Side-chain changes in a minibinder for a Paraburkholderia phenazinium death domain-containing protein

Target sequence: MISRLSERENALEHINAICLRLFDIWCQRRSTTALTYLLHCWPLMDSRPATVRRLHKTLSELRRTHLETIDAETEQALFELADWTDEILQDAPLPDRSLPMANRELVHAISG

Starting minibinder: NLPGLSEEETKAVYRVLIPITELEIEILQAEIEELEKEGSEQAQRGVRLAKMVIKVDRYDLGVMSEVVNN

Predicted structure:
């Protein structure tokens, strides 16, 4: 049977492509807040559960705190993301301890 | 401004990061050329990923350049 690693690599590529769609949409709208969140966790360089969970947590926080950045088009992309992240995470259950979120905001934080 | 830094300190950091980011783009572009010569499916995946990283780097350059020049 073919390794589940190649299925994770395929899912990873889809996740990165959907995030590229979001990037292009938010650039066109000049949604700098949404871009700051996205660039905290994208592109994904591997399919480790911690990497994928960081994407999920970051975009969930964006949705929770900045709902104005989300419309039907971006909602559809986020729904597709959830499907692909579930594909990766179903094979690697979360340990009892939560991993801390990596802080990339320093490079992308533009405070005025 | 970066957290805990003044406007001028932020500009000083960005002036350092800009050429580092430009060098990263050049390195990734060279990597893309080598991967395109290889032509395998895995190499093609690497090309697509490197192009995405370059897009992010160019966005970051735009942000940093605007802060430094204004």
């Amino acid at each position: 049977m073919i390794s589940r690693l190649s299925e994770r690599e395929n899912a990873l590529e889809h996740i990165n492509a959907i995030c590229l769609r979001l990037f292009d949409i938010w650039c066109q709208r000049r949604s700098t807040t949404a871009l700051t969140y996205l660039l905290h966790c994208w592109p994904l360089m591997d399919s480790r559960p911690a990497t994928v969970r960081r994407l999920h947590k970051t975009l969930s926080e964006l949705r929770r705190t900045h709902l104005e950045t989300i419309d039907a088009e971006t909602e559809q992309a986020l729904f597709e993301l959830a499907d692909w992240t579930d594909e990766i995470l179903q094979d690697a259950p979360l340990p009892d301890r939560s991993l801390p979120m990596a802080n990339r905001e320093l490079v992308h934080a533009i405070s005025g | 401004n970066l957290p805990g830094l003044s406007e001028e300190e932020t500009k000083a950091v960005y002036r350092v990061l800009i050429p580092i980011t430009e060098l990263e783009i050049e390195i990734l572009q060279a990597e893309i050329e080598e991967l395109e010569k290889e032509g395998s499916e895995q190499a093609q995946r690497g090309v697509r990923l490197a192009k995405m990283v370059i897009k992010v780097d160019r966005y970051d350059l735009g942000v940093m350049s605007e802060v430094v020049n204004n």

All structures and binding outcomes here are predictions drawn from modelled interfaces, not measurements.

1. Changing the binder by Y14E and Y59H is predicted to be damaging. In the starting design, Y14 in helix 1 grazes target V107, while Y59 in helix 2 lies against target F23, C27, L35 and L39. The smaller, more polar histidine may suit that hydrophobic patch poorly, but the variant cannot be placed reliably on the target.

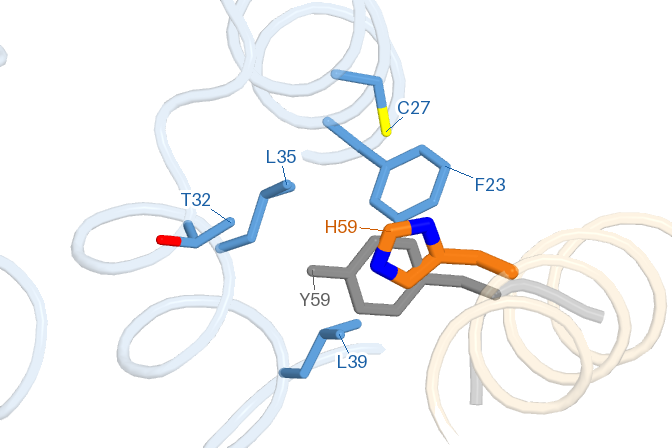
Y59H overlaid on the earlier pose near target F23, C27, L35 and L39, with the old side chain gray, the new one orange and target residues blue. Dashes in these pictures mark polar contacts in a single prediction; the text counts only contacts that most of the models share.

2. Y59I with D60N is disfavored by the calculation. Isoleucine lacks the broad ring that spans the patch around target F23, and asparagine removes the charge from a helix 2 residue that hydrogen-bonds to target H108. Either could matter, and the new pose is too uncertain to separate them.

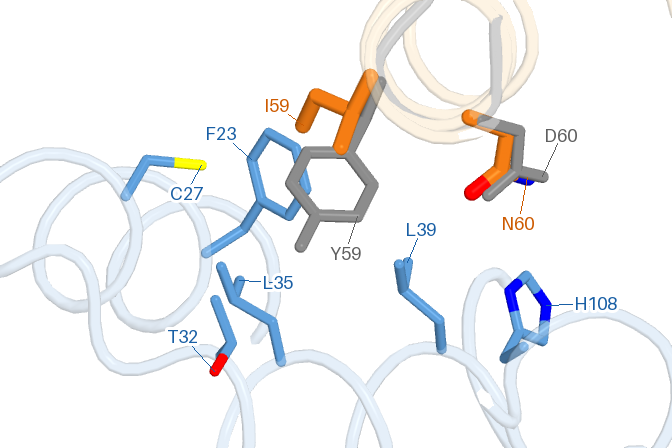
Y59I and D60N overlaid on the earlier pose near target F23, L35, L39 and H108.

3. Predicted binding is reduced by V53I and Y59M. The first enlarges a helix 2 side chain resting on target P43, and the second trades a rigid ring for a flexible chain. No dependable pose emerges, though the result hints that hydrophobicity alone is insufficient at position 59.

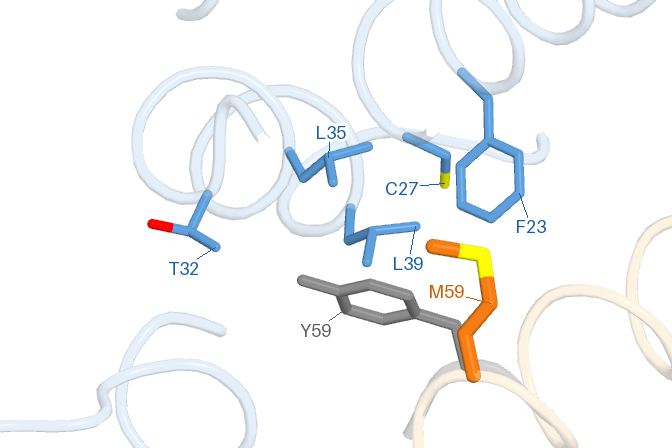
Y59M overlaid on the earlier pose near target F23, C27, L35 and L39.

4. With N1S and Y14I, the modelled interface deteriorates. The binder's N1, in the terminal loop, has no persistent partner, and Y14 only brushes target V107. Such marginal contacts do not explain the decline or the unresolved pose.

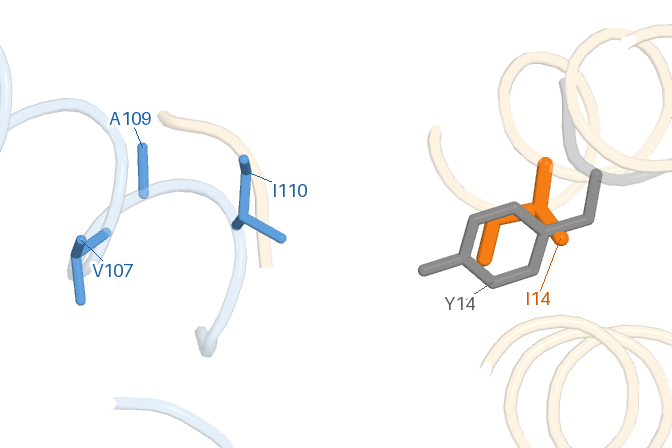
Y14I with target V107, A109 and I110.

5. Y14L with V56I is computed to be unfavorable. Position 14 is peripheral, but V56 in helix 2 nestles among target L39, W42 and P43. An extra carbon might crowd that site, although the variant's placement is too doubtful to confirm it.

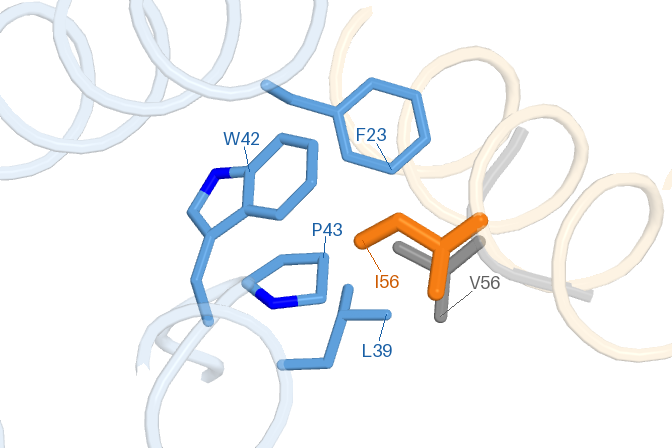
V56I overlaid on the earlier pose near target L39, W42 and P43.

6. The calculation disfavors L49I with Y59F. Isoleucine moves the branch point of a helix 2 side chain that meets target M45, and phenylalanine removes the hydroxyl from the ring beside target F23. Both changes are conservative, yet no trustworthy pose results.

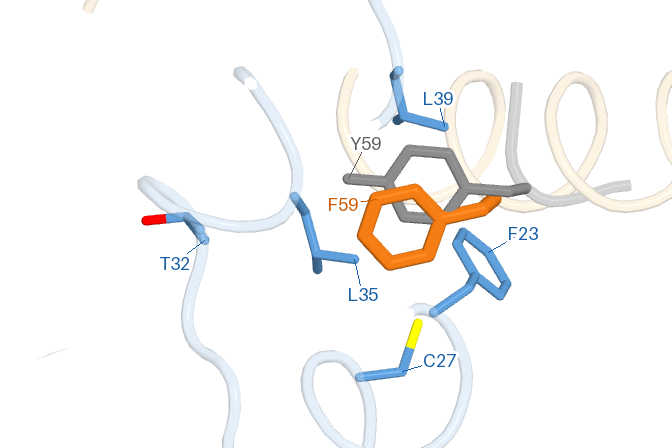
Y59F with target F23, C27, L35 and L39.

7. L2F and Y14W are predicted to be tolerated. In the binder's terminal loop, F2 settles against target A109, where leucine only skimmed L106 and A109. W14 meets target S111 instead of grazing V107. These larger rings bring no clear gain, and the starting design remains the current lead.

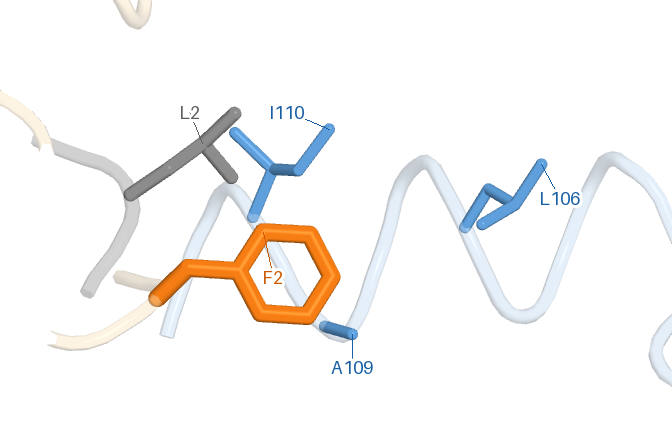
L2F with target L106, A109 and I110, the old binder overlaid on the new pose.

8. Predicted binding is improved by E24L and G46Q, and this variant becomes the current lead. Neither position, in helices 1 and 2 respectively, holds a lasting target contact before or after. Nearby, the binder's R45 shifts its packing from target E13 to E9. Replacing glycine may steady helix 2, but the contacts leave the gain largely unexplained.

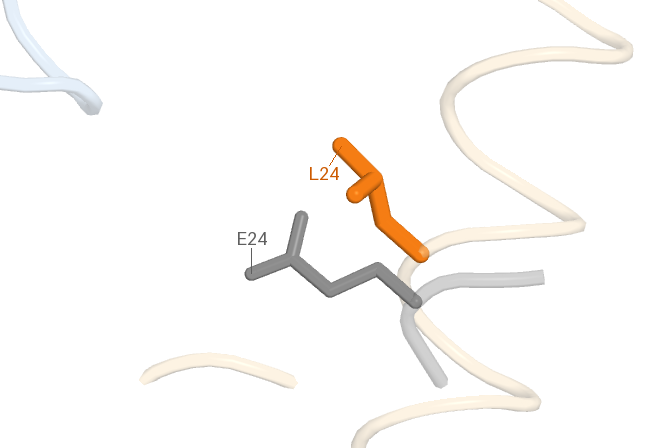
E24L, with no target residue near enough to be drawn.

9. M52L with K55L is predicted to be severely damaging. In helix 2, M52 lies against target N16 and W42, while K55 runs along target L20 and F23 and forms a salt bridge with D24. Leucine cannot supply that charge pairing, a plausible cost, though the pose is unresolved and M52L may contribute.

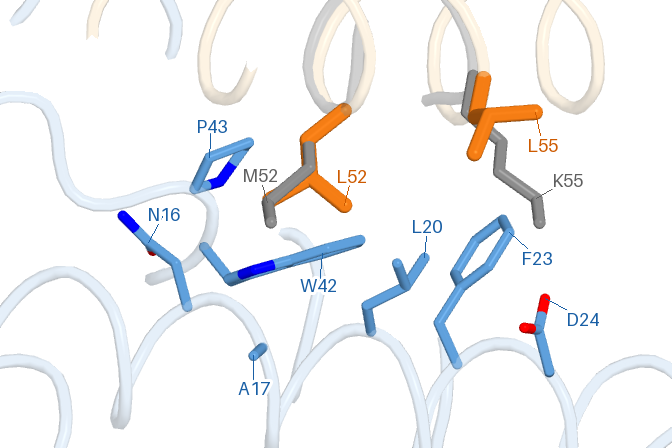
M52L and K55L overlaid on the earlier pose near target N16, L20, F23, D24 and W42.

10. R48Y with D57T is strongly disfavored. Both sit in helix 2, where D57 has no regular target partner but R48 forms a salt bridge with target E13. Losing that positive charge is the likelier cause, although the model offers no reliable arrangement in which to check.

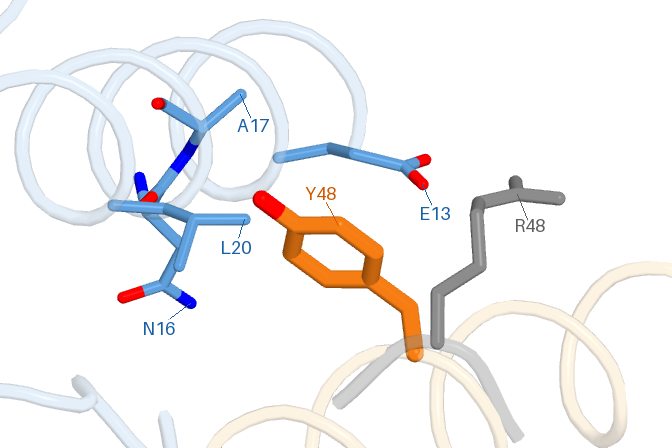
R48Y overlaid on the earlier pose near target E13, N16 and L20.

11. The modelled interface deteriorates sharply with L49M and Y59F. The contacts at stake are again those with target M45 and the F23 patch, and again the binder finds no definite placement. Y59F has now accompanied two unfavorable results, but each time position 49 changes too.

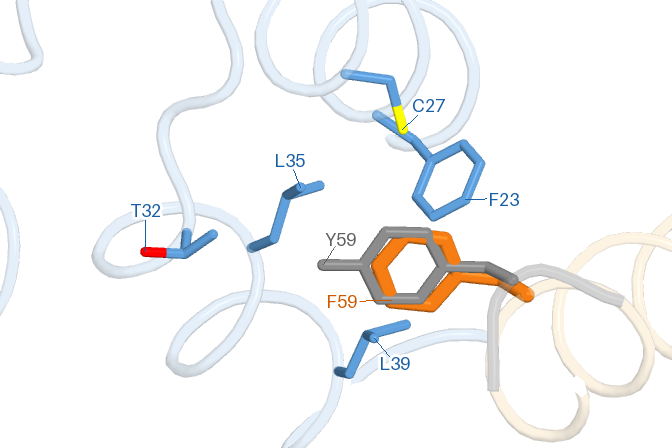
Y59F with target F23, C27, L35 and L39.

12. E26K with D60L is predicted to be advantageous, and both changes enter the current lead. Position 26 in helix 1 makes no sustained target contact either way. D60, by now only skimming target L39, R104 and V107, gives way to a leucine seated against V107 and I110, nonpolar neighbours that probably suit it better than a carboxylate. The binder's R45 also gains a salt bridge with target E9.

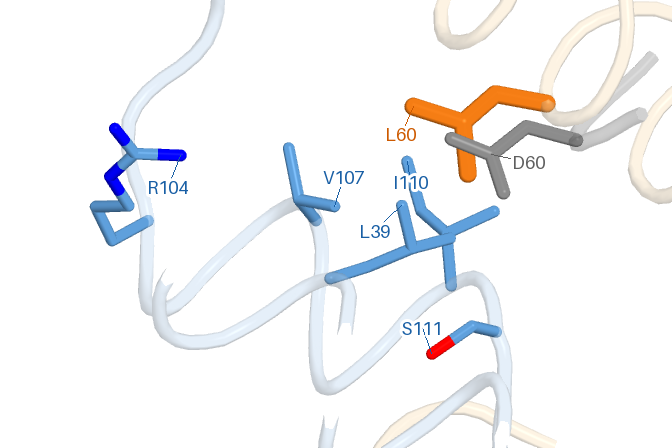
D60L with target L39, R104, V107 and I110.

13. Y14A and A50L leave predicted binding essentially unchanged, so the current lead stands. Alanine gives up the contact Y14 now makes with target I110, and L50 in helix 2 loses alanine's faint touch on target L99. The salt bridge from R45 to target E9 also disappears, suggesting that none of these contacts is essential.

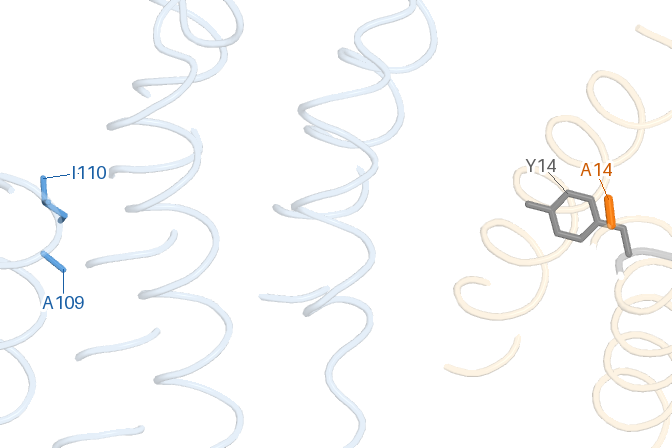
Y14A with target A109 and I110.

14. L17W with L60M is computed to be neutral and is not retained. Tryptophan in helix 1 loses leucine's contact with target L106, and M60 leaves target V107 and I110, merely brushing L39. Close packing against the target's C-terminal stretch appears dispensable here.

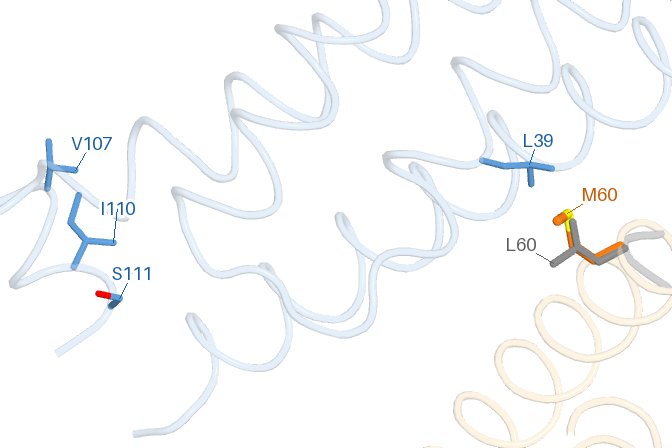
L60M with target L39, V107 and I110.

15. Predicted binding is greatly reduced by M52Q and K55H. Glutamine puts a polar amide where methionine meets target N16 and W42, while histidine is shorter than lysine and mostly uncharged, a poor partner for target D24. Either may be responsible, since no convincing pose is available.

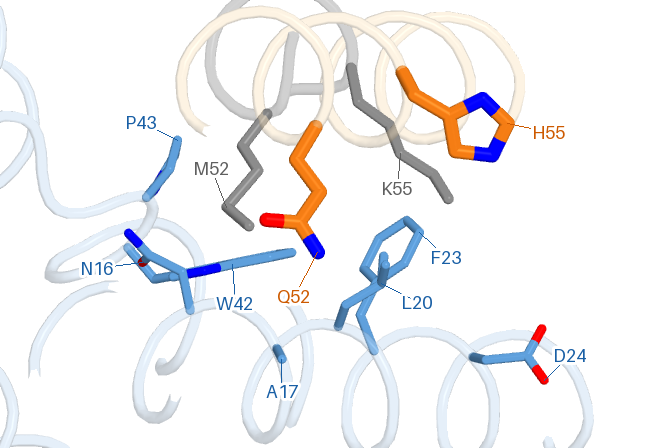
M52Q and K55H with target N16, L20, F23, D24 and W42.

16. Q46K with L60Y is predicted to be tolerated, without displacing the current lead. K46 loses glutamine's glancing contact with target L99, and Y60 rests on target L39 instead of V107 and I110. Position 60 thus seems to accept several largely hydrophobic side chains, with differing partners.

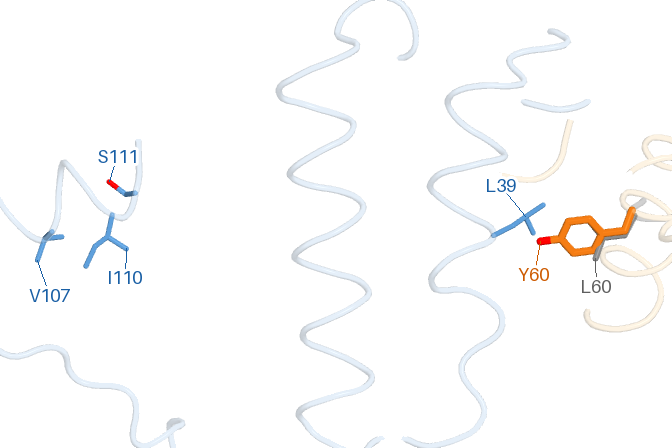
L60Y with target L39, V107 and I110.

17. L17F with M64E is computed to be highly unfavorable. F17 keeps leucine's contact with target L106. In helix 2, M64 lies against target I110, whereas E64 meets L106, and the salt bridge from R45 to target E9 is lost. Since variant 13 tolerates losing that bridge, a charge against a hydrophobic residue is the more plausible, though unproven, cause.

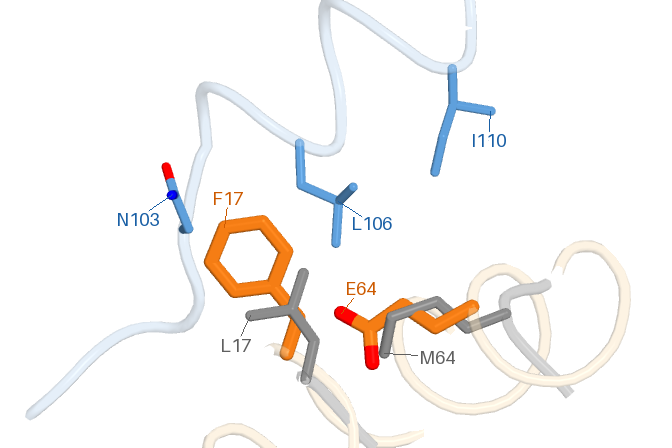
L17F and M64E with target N103, L106 and I110.

18. The modelled interface improves with M52I and D57Y, giving a new current lead. Isoleucine keeps methionine's contacts with target N16 and W42 and adds P43, so its compact, branched shape may fit this site better. Y57, like the aspartate before it, has no stable target partner, but an indirect contribution cannot be excluded.

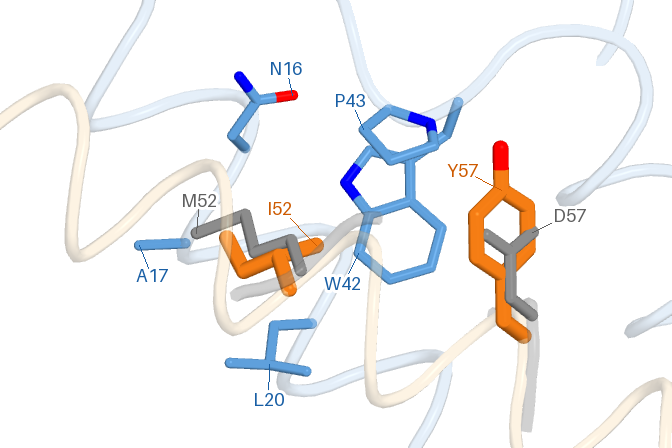
M52I and D57Y with target N16, W42 and P43.

19. R45D with Y59F is heavily disfavored by the calculation. R45 in helix 2 forms salt bridges with target E9 and E13, whereas aspartate forfeits both and brings a like charge close to E13. F59 preserves the contacts with target F23, C27, L35 and L39, which points to the charge reversal without clearing Y59F.

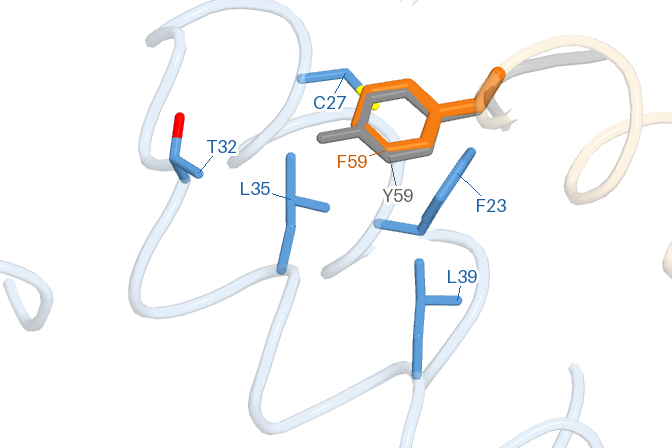
Y59F with target F23, C27, L35 and L39.

The best design overall is variant 18, which carries E24L, E26K, G46Q, M52I, D57Y and D60L. Its interface is modelled with confidence, and its predicted binding is far better than that of the starting design.

Final minibinder: NLPGLSEEETKAVYRVLIPITELLIKILQAEIEELEKEGSEQAQRQVRLAKIVIKVYRYLLGVMSEVVNN

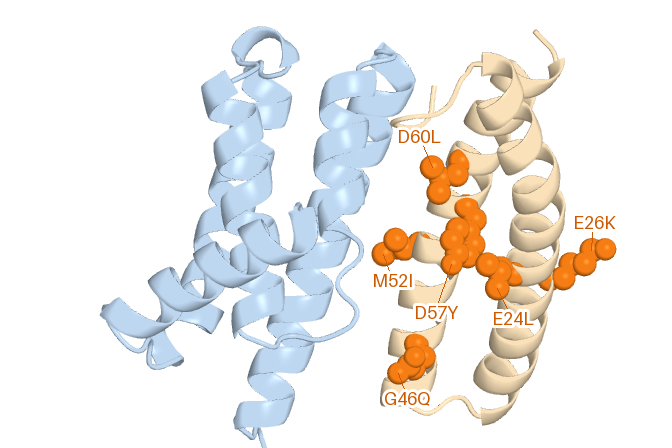
The final complex, with the target pale blue, the binder pale orange and side chains that differ from the start as orange spheres.

The predictions favor a binder whose helix 2 combines positive charges with a closely fitted hydrophobic face. R45 pairs with target E9 and E13, R48 with E13, and K55 with D24 while also lying along L20 and F23. On the hydrophobic face, leucine at 49 covers target M45, isoleucine at 52 meets N16, W42 and P43, and valine at 56 fits among L39, W42 and P43. Tyrosine at 59 spans target F23, C27, L35 and L39, and every variant replacing it is disfavored. Position 60 is more permissive, accepting leucine, methionine or tyrosine.

Because the changes come in pairs, these preferences are inferences. On that basis, the calculations argue against removing or reversing the positive charges at 45, 48 and 55, placing a carboxylate at 64 near target L106 and I110, or assuming that conservative changes at 49, 53, 56 and 59 are harmless. Larger aromatic side chains at 2, 14 and 17 bring no predicted advantage.